Client: The target is a STAS domain-containing protein from Pseudonocardiaceae: MSAPRELSLTWTSPAPDVVTVAPDGDLDYATSDALADAVAALLDERPGIRELRIDCAGIEYCDSYGLSSLLMVRRRTHAAGVVLHLNNRSGALERLLRVTSTLEHLTGAGGSAREQKLDT

The starting binder is an antibody Fv: VH: QVQLVQSGAEVKKPGSSVKVSCKASGGTSSGGIISWVRQAPGQGLEYLGYIFRLVDTPNYNEKFKGRVTITADKSTSTAYMELSSLRSEDTAVYYCARLEFDMDTADAALDVWGQGTMVTVSS VL: DVVMTQSPLSLPVTLGQPASISCRSSQSLVDSKGTNWLNWFQQRPGQSPRRLIYKASKRDSGVPDRFSGSGSGTDFTLKISRVEAEDVGVYYCMQDIGFPFTFGQGTKLEIK

In silico complex, binder last:
Amino acid sequence: MSAPRELSLTWTSPAPDVVTVAPDGDLDYATSDALADAVAALLDERPGIRELRIDCAGIEYCDSYGLSSLLMVRRRTHAAGVVLHLNNRSGALERLLRVTSTLEHLTGAGGSAREQKLDT
Amino acid sequence: QVQLVQSGAEVKKPGSSVKVSCKASGGTSSGGIISWVRQAPGQGLEYLGYIFRLVDTPNYNEKFKGRVTITADKSTSTAYMELSSLRSEDTAVYYCARLEFDMDTADAALDVWGQGTMVTVSS
Amino acid sequence: DVVMTQSPLSLPVTLGQPASISCRSSQSLVDSKGTNWLNWFQQRPGQSPRRLIYKASKRDSGVPDRFSGSGSGTDFTLKISRVEAEDVGVYYCMQDIGFPFTFGQGTKLEIK
């Protein structure tokens, strides 16, 4: 039996300018580029998007490479003026974000005032 | 096997800067987060900050913000820590260490350490 | 920042005898799920630190069972049931309940 791909992405568009992606599986070294690359492709194909929602409920594993992928998604959405949400985070993912002090950066409210206050 | 190899010892004058390198080897297992910790002679360990090296995104212990700069070069698998406005109390061994996360246990570990770089600040 | 205080700072021990090191934190290290975010590190002479214990009581991979951790909240203990010559070094507690991680001052374990 060959090893299956450990991450699948389900896309929905609840509004014309809103996209939701639901990763299911592991977000790690082998799969981290898949999410970031898919988001980059989405942003190129649909420049009218204003909001991207990641439904984290299906993320079963996330290591430092997975977190780096989320940071790359944040960087690309921010550069495109797209608001990022990380919805339905597990307790373990919350711990990872908190101990690395990335929680506020990745989950900040969509308000422009908060993004204007980010250190970068 | 993951290894972190640091640059050699440095002797610096007060007011100058030092830049210590930390080269990761071991391919994909080198990890995405490199931390910096220092140890003054006869003293304990002190956490300086870390970097997500694949996306060049640092975070600093507020105590050192303004004097420490942590950077990374993805193409060479090397992280750097630069400390400016050096004082004699900055004399220490500076370590890099990989911070890795096990989501099953929610454990974040400094599990691989460099050999340390002695920085001596003297007039 | 969370302040970590170790005692004793110097611990001479006879080979084969037990050793005990205390660590206190300035604030609670237990989270809402009851997990105590306290680690113990060993640093042998001339070497980099090595983690021994995480989550207050769990031994890291490859750590001999003569090492044990206990405690909760703000008071923690590392015990070595029978000290061996290779145990010489400095022991540090470290909290990772939040950023930045902070260490105790260290306890130097010596034979005799």
């Amino acid at each position: 039996m060959s090893a299956p791909r450990e991450l699948s992405l389900t896309w929905t568009s609840p509004a014309p300018d809103v996209v939701t992606v639901a990763p299911d599986g592991d977000l790690d070294y082998a799969t981290s580029d898949a999410l970031a690359d898919a988001v980059a492709a989405l942003l190129d194909e649909r420049p009218g998007i204003r909001e991207l929602r990641i439904d984290c409920a299906g993320i079963e594993y996330c290591d430092s490479y997975g977190l780096s992928s989320l940071l790359m998604v944040r960087r690309r959405t921010h550069a495109a003026g797209v608001v990022l949400h990380l919805n339905n985070r597990s307790g373990a993912l919350e711990r990872l974000l908190r101990v690395t002090s990335t929680l506020e950066h990745l989950t900040g409210a969509g308000g422009s005032a908060r993004e204007q206050k980010l250190d970068t | 096997q993951v290894q972190l190899v640091q640059s050699g010892a440095e002797v610096k004058k007060p007011g100058s800067s030092v830049k210590v390198s930390c080269k990761a080897s071991g391919g994909t297992s080198s990890g995405g987060i490199i931390s910096w910790v220092r140890q003054a002679p006869g003293q304990g360990l002190e956490y300086l900050g870390y970097i997500f090296r694949l996306v060049d995104t640092p975070n600093y212990n507020e105590k050192f913000k303004g004097r420490v700069t942590i950077t990374a070069d993805k193409s060479t698998s090397t992280a750097y820590m630069e400390l400016s406005s050096l004082r004699s109390e900055d004399t220490a061994v500076y370590y890099c260490a990989r911070l890795e996360f096990d989501m099953d246990t929610a454990d974040a570990a400094l599990d691989v350490w460099g050999q340390g770089t002695m920085v001596t600040v003297s007039s | 920042d969370v302040v970590m205080t170790q005692s004793p700072l110097s611990l001479p021990v006879t080979l084969g005898q037990p050793a005990s090191i205390s660590c206190r934190s300035s604030q609670s290290l237990v989270d809402s799920k009851g997990t105590n975010w306290l680690n113990w590190f060993q640093q042998r002479p001339g070497q980099s630190p090595r983690r021994l214990i995480y989550k207050a009581s769990k031994r890291d991979s490859g750590v001999p069972d003569r090492f044990s951790g206990s405690g909760s909240g703000t008071d923690f203990t590392l015990k070595i049931s029978r000290v061996e010559a290779e145990d010489v070094g400095v022991y540090y507690c470290m909290q990772d309940i939040g950023f930045p991680f902070t260490f105790g001052q260290g306890t130097k374990l010596e034979i005799k």

Numbering is sequential along each chain, with HC for heavy and LC for light. How does it sit?

Consultant: All structures and binding outcomes here are computational predictions, not measurements. In CDR-H2, HC Phe52 and Val55 cover a hydrophobic patch around target Leu71. In CDR-H3, HC Phe101 meets target Arg95 and Leu96, while HC Met103 lies between the target's Tyr61 loop and Ala92 helix. CDR-H1 hydrogen-bonds to target Ser64 and Tyr65, and LC Asp96 forms a salt bridge with target Arg95.

Client: What does HC Phe101Leu do?

Consultant: It is predicted to improve binding and becomes the current lead. Leucine keeps target Leu96 and trades Arg95 for Thr100. HC Asp102 now engages target Tyr61 and Asp63, and HC Glu100 no longer sits near that aspartate's like charge. The smaller side chain may let the loop settle.

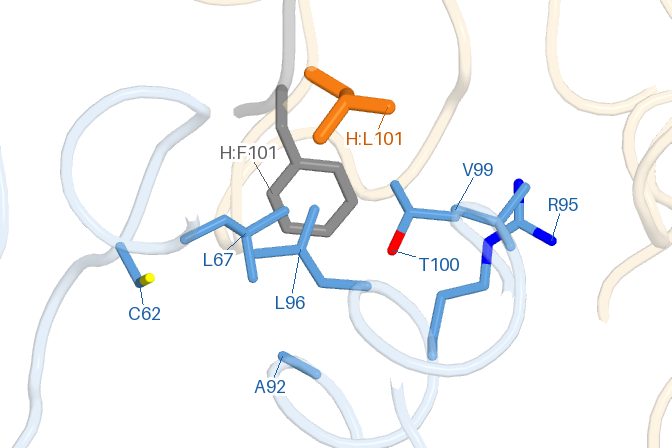
HC Phe101Leu, old side chain gray and new orange, with target Arg95, Leu96 and Thr100 in blue. Here and below, any dashes link polar atoms that lie close in one sampled model; the text counts only contacts that most of the models share.

Client: And HC Asp102Met?

Consultant: That scores below the current lead. Methionine still touches target Tyr61 and Asp63 but loses the hydrogen bond to the tyrosine. Contacts also change elsewhere, so that bond may be only part of the reason.

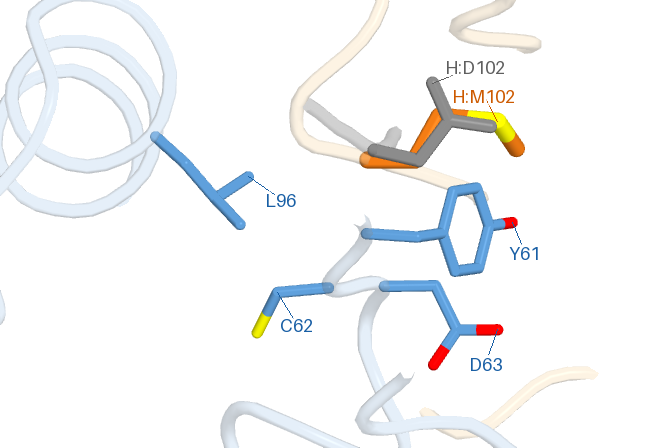
HC Asp102Met with target Tyr61 and Asp63.

Client: How about HC Val55Leu?

Consultant: The replacement is computed to be unfavorable. Both residues touch target Ser68, Leu71 and Met72 and bond to Arg75 through their backbone, so the contacts leave the result unexplained.

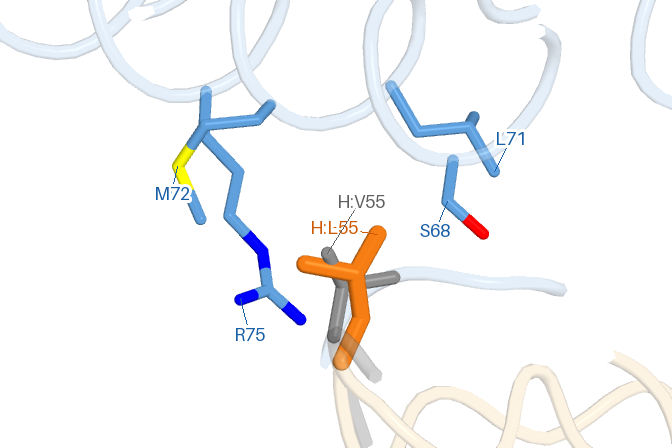
HC Val55Leu with target Ser68, Leu71, Met72 and Arg75.

Client: What happens with HC Phe52Met/Asp102Gly?

Consultant: This design is far inferior by the score. Methionine keeps target Leu67 and Thr100 but loses Leu71 and Thr102, while glycine gives up target Tyr61. The binder shifts, and CDR-H1 loses its bonds to target Ser64 and Tyr65. Either replacement, or both, could be responsible.

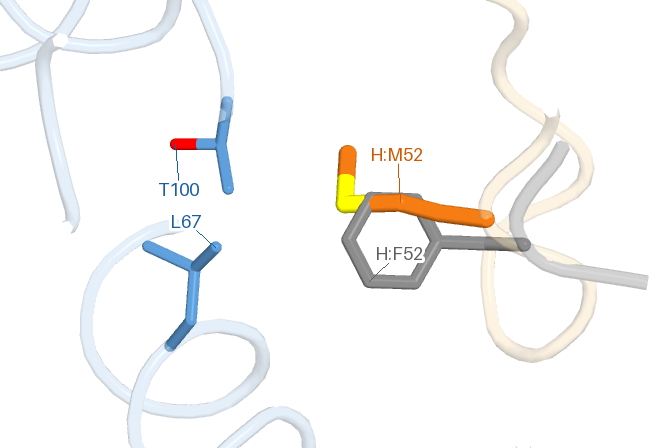
HC Phe52Met with target Leu67 and Thr100, the old binder overlaid on the new pose.

Client: And HC Asp104Tyr?

Consultant: It scores about level, so the current lead stays. Tyrosine keeps the contact with target Tyr61 and adds packing and a hydrogen bond to the backbone at target Glu60, without evident benefit.

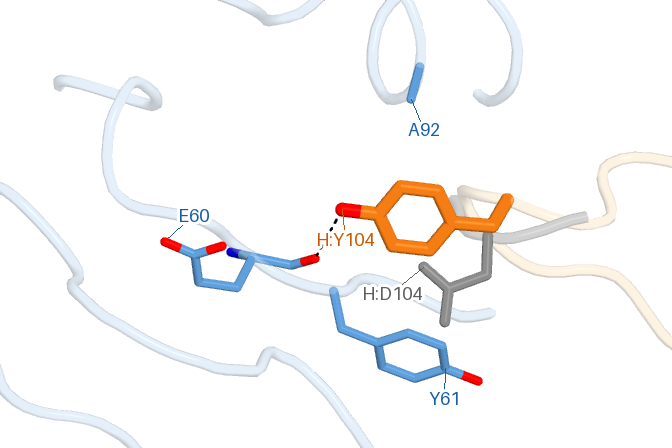
HC Asp104Tyr beside target Glu60 and Tyr61.

Client: What about HC Phe52Met/LC Ile97Asn?

Consultant: The pair is predicted to impair binding. Methionine touches target Ser64, Leu67 and Leu71 but loses Thr100 and Thr102, and the CDR-H1 hydrogen bonds disappear again. LC position 97 only grazes the target either way, so I suspect the missing aromatic ring, though its effect is not isolated.

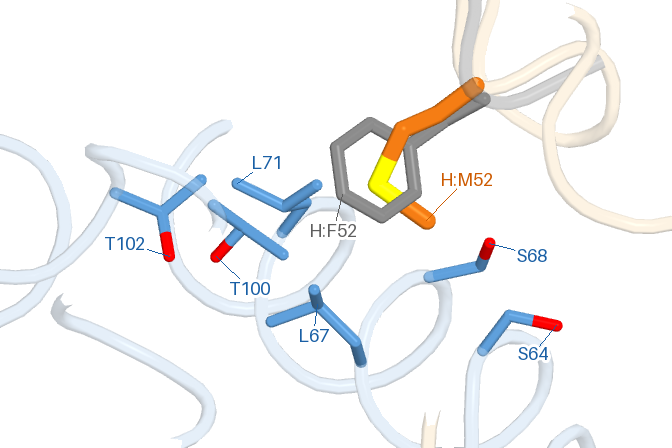
HC Phe52Met among target Ser64, Leu67, Leu71, Thr100 and Thr102.

Client: How does HC Thr57Phe fare?

Consultant: It is predicted to boost binding and joins HC Leu101 in the current lead. Threonine's hydrogen bond to target Arg75 gives way to a ring resting against target Leu71 and His105. Covering more of the hydrophobic patch probably outweighs the polar contact.

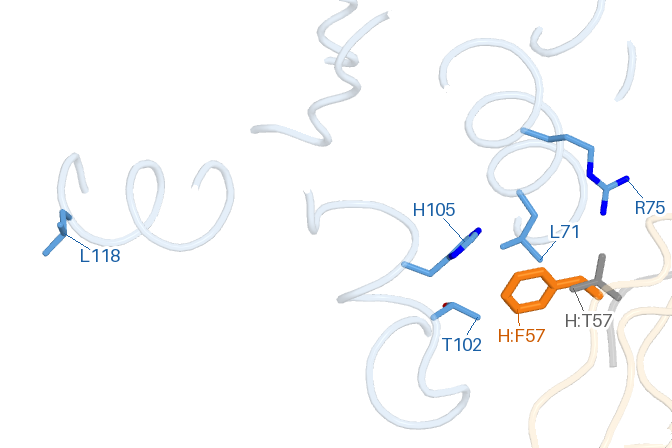
HC Thr57Phe with target Leu71, Arg75 and His105.

Client: And HC Gly31Lys/Phe52Pro?

Consultant: That design scores far below the current lead. Lysine reaches target Tyr61 and Asp63 in place of glycine's backbone bond to Tyr65. Proline makes no lasting contact where phenylalanine spanned the patch, the binder moves, and HC Val55 loses target Met72 and Arg75. Losing the ring is again a plausible cause, but lysine may contribute.

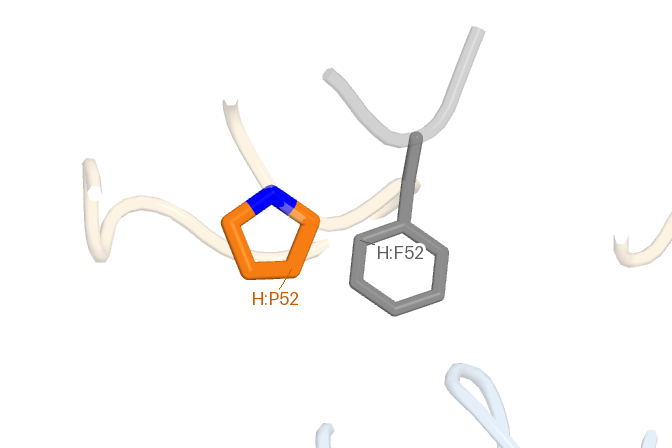
HC Phe52Pro, with the old binder overlaid on the new pose.

Client: What does HC Leu101Tyr give?

Consultant: It is predicted to diminish binding. Tyrosine bonds to the backbone of target Ala92 and trades Thr100 for Arg95. As with phenylalanine here, HC Asp102 is disengaged and HC Glu100 lies near target Asp63, suggesting that an aromatic ring holds this loop less comfortably.

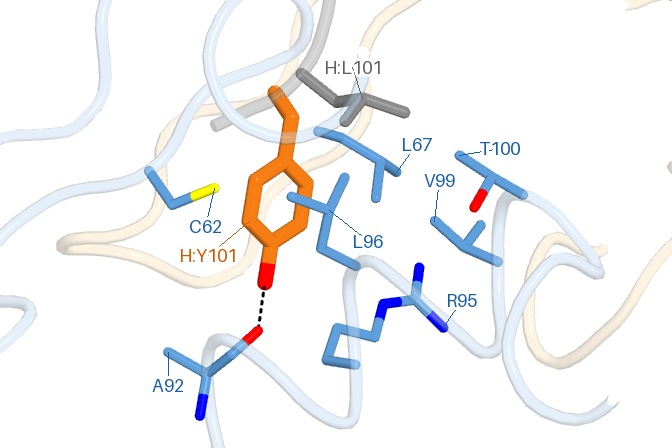
HC Leu101Tyr with target Ala92, Arg95, Leu96 and Thr100.

Client: And LC Phe99Tyr?

Consultant: Predicted binding is essentially unchanged, and phenylalanine stays. Either ring leans on target Ser101, and the added hydroxyl finds no hydrogen-bond partner on the target.

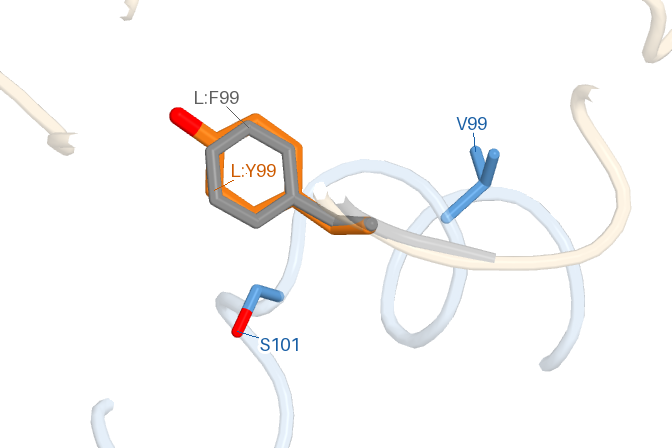
LC Phe99Tyr beside target Val99 and Ser101.

Client: How about HC Met103Pro?

Consultant: It roughly ties with the current lead and is not kept. Proline retains target Tyr61 and Cys62 and adds Asp63, but loses Ala92, Leu93, Leu96 and the backbone bond to Cys62. HC Asp102 also disengages. New packing by HC Leu101 and Ala108 may compensate.

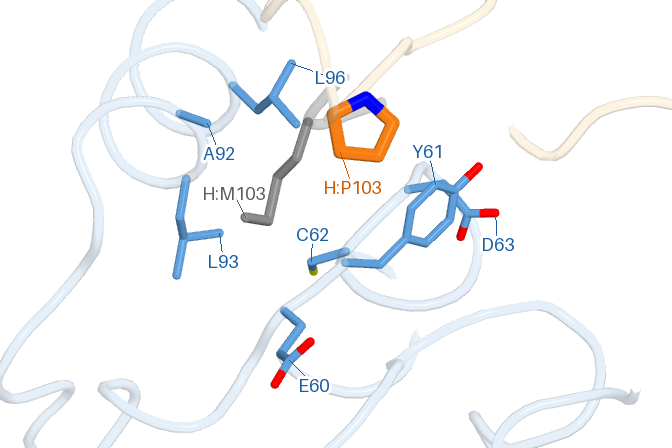
HC Met103Pro with target Tyr61, Cys62, Asp63 and Leu93.

Client: What about HC Gly31His?

Consultant: The replacement is computed to be neutral, so glycine remains. Histidine only brushes target Tyr65 and loses the backbone bond to it, which suggests that bond matters little.

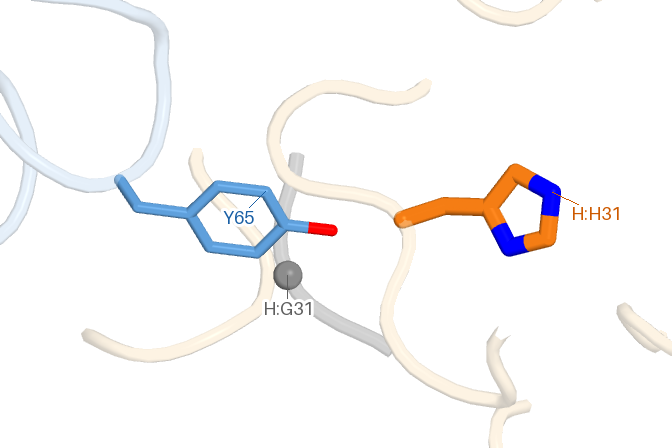
HC Gly31His beside target Tyr65.

Client: And HC Val55Asp?

Consultant: By the score, it is inferior. Aspartate gains a hydrogen bond to target Ser68 but loses Met72. Placing a charge against target Leu71 probably costs more than the bond returns.

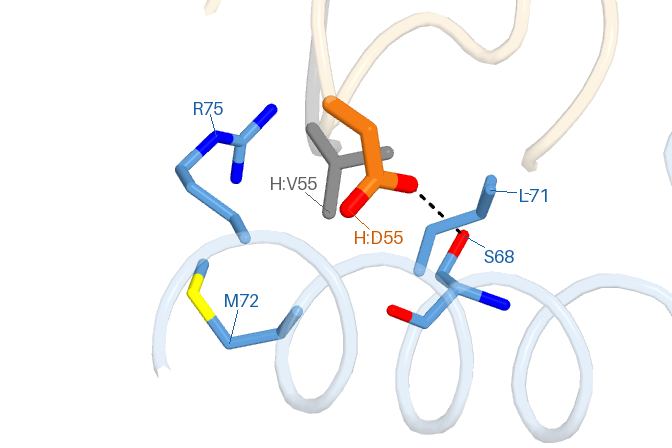
HC Val55Asp with target Ser68, Leu71 and Met72.

Client: What happens with HC Val55Glu/Met103Trp?

Consultant: Together they are computed to be unfavorable. Glutamate keeps valine's contacts and adds a salt bridge to target Arg75. Tryptophan bonds to the backbone of target Glu60 but loses the backbone bond to Cys62, and HC Asp102 lets go. Charge on the hydrophobic patch or bulk in the loop could be the cost.

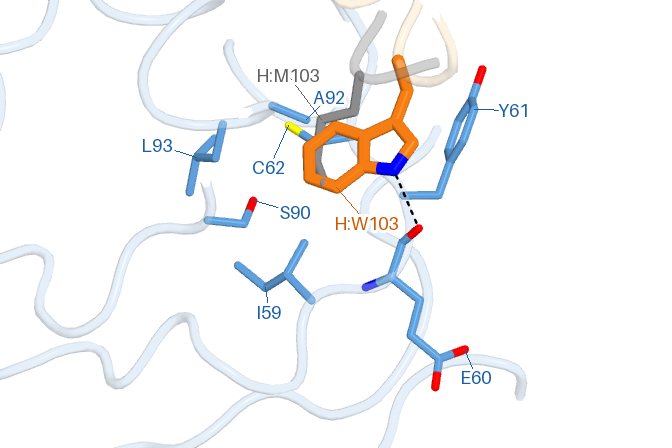
HC Met103Trp with target Glu60, Tyr61, Cys62 and Leu93.

Client: And HC Asp104Arg/Ala106Glu?

Consultant: This design scores above the current lead and replaces it. Arginine still touches target Tyr61, despite approaching the like charge of target Arg5. Glutamate keeps alanine's packing and backbone bond with target Arg95 and adds Ala92. Elsewhere, HC Phe52 trades target Thr100 and Thr102 for Ser68, and HC Asp102 loses its hydrogen bond. Broader CDR-H3 packing may help, but neither replacement can be credited alone.

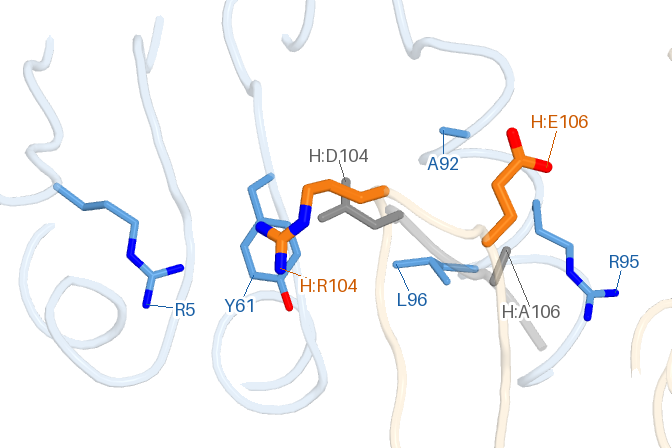
HC Asp104Arg/Ala106Glu with target Arg5, Tyr61, Ala92 and Arg95.

Client: How does HC Leu54Ser fare?

Consultant: It scores about the same, and leucine stays. Packing against target Tyr65 is exchanged for a hydrogen bond to target Ser68, apparently an even trade.

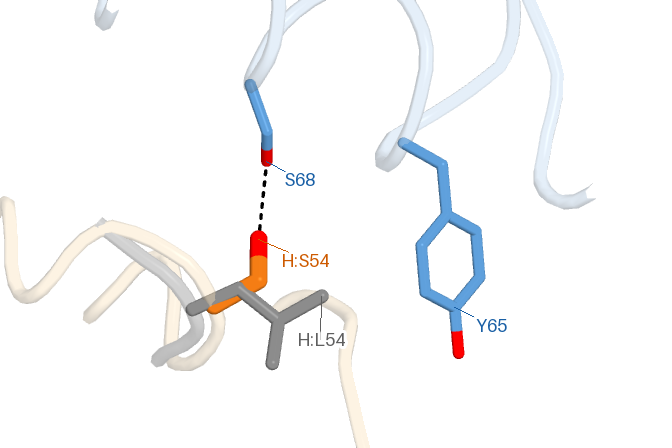
HC Leu54Ser with target Tyr65 and Ser68.

Client: Which design ranks highest overall?

Consultant: HC Thr57Phe/Phe101Leu/Asp104Arg/Ala106Glu, which is far superior to the start by the score: VH: QVQLVQSGAEVKKPGSSVKVSCKASGGTSSGGIISWVRQAPGQGLEYLGYIFRLVDFPNYNEKFKGRVTITADKSTSTAYMELSSLRSEDTAVYYCARLELDMRTEDAALDVWGQGTMVTVSS VL: DVVMTQSPLSLPVTLGQPASISCRSSQSLVDSKGTNWLNWFQQRPGQSPRRLIYKASKRDSGVPDRFSGSGSGTDFTLKISRVEAEDVGVYYCMQDIGFPFTFGQGTKLEIK

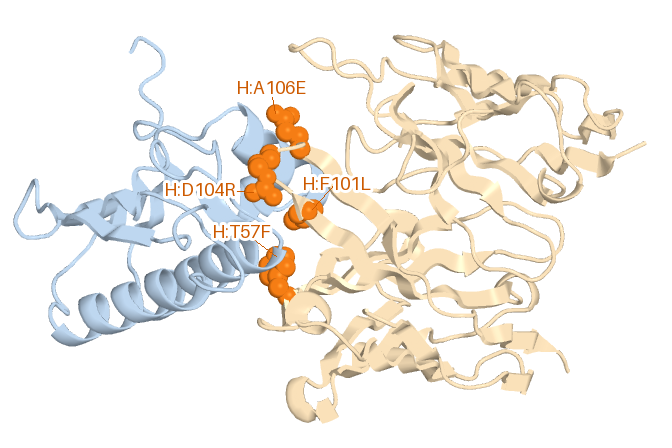
The final complex, target pale blue and binder pale orange, with side chains that differ from the start as orange spheres.

Client: So what does this target want from a binder?

Consultant: The predictions favor hydrophobic cover around target Leu71: phenylalanine at HC 57, compact valine at HC 55 and probably phenylalanine at HC 52, which changes only alongside other positions. In CDR-H3 they favor leucine at HC 101 against target Leu96, and HC Arg104 and Glu106 as a pair. HC Met103 packs widely, yet proline scores similarly. LC Asp96 retains its salt bridge to target Arg95, though no design tests it, while HC 31, HC 54 and LC 99 tolerate the single replacements tried.

They argue against aromatic rings at HC 101, methionine at HC 102, leucine or aspartate at HC 55 and, less certainly, glutamate there or removing the ring at HC 52.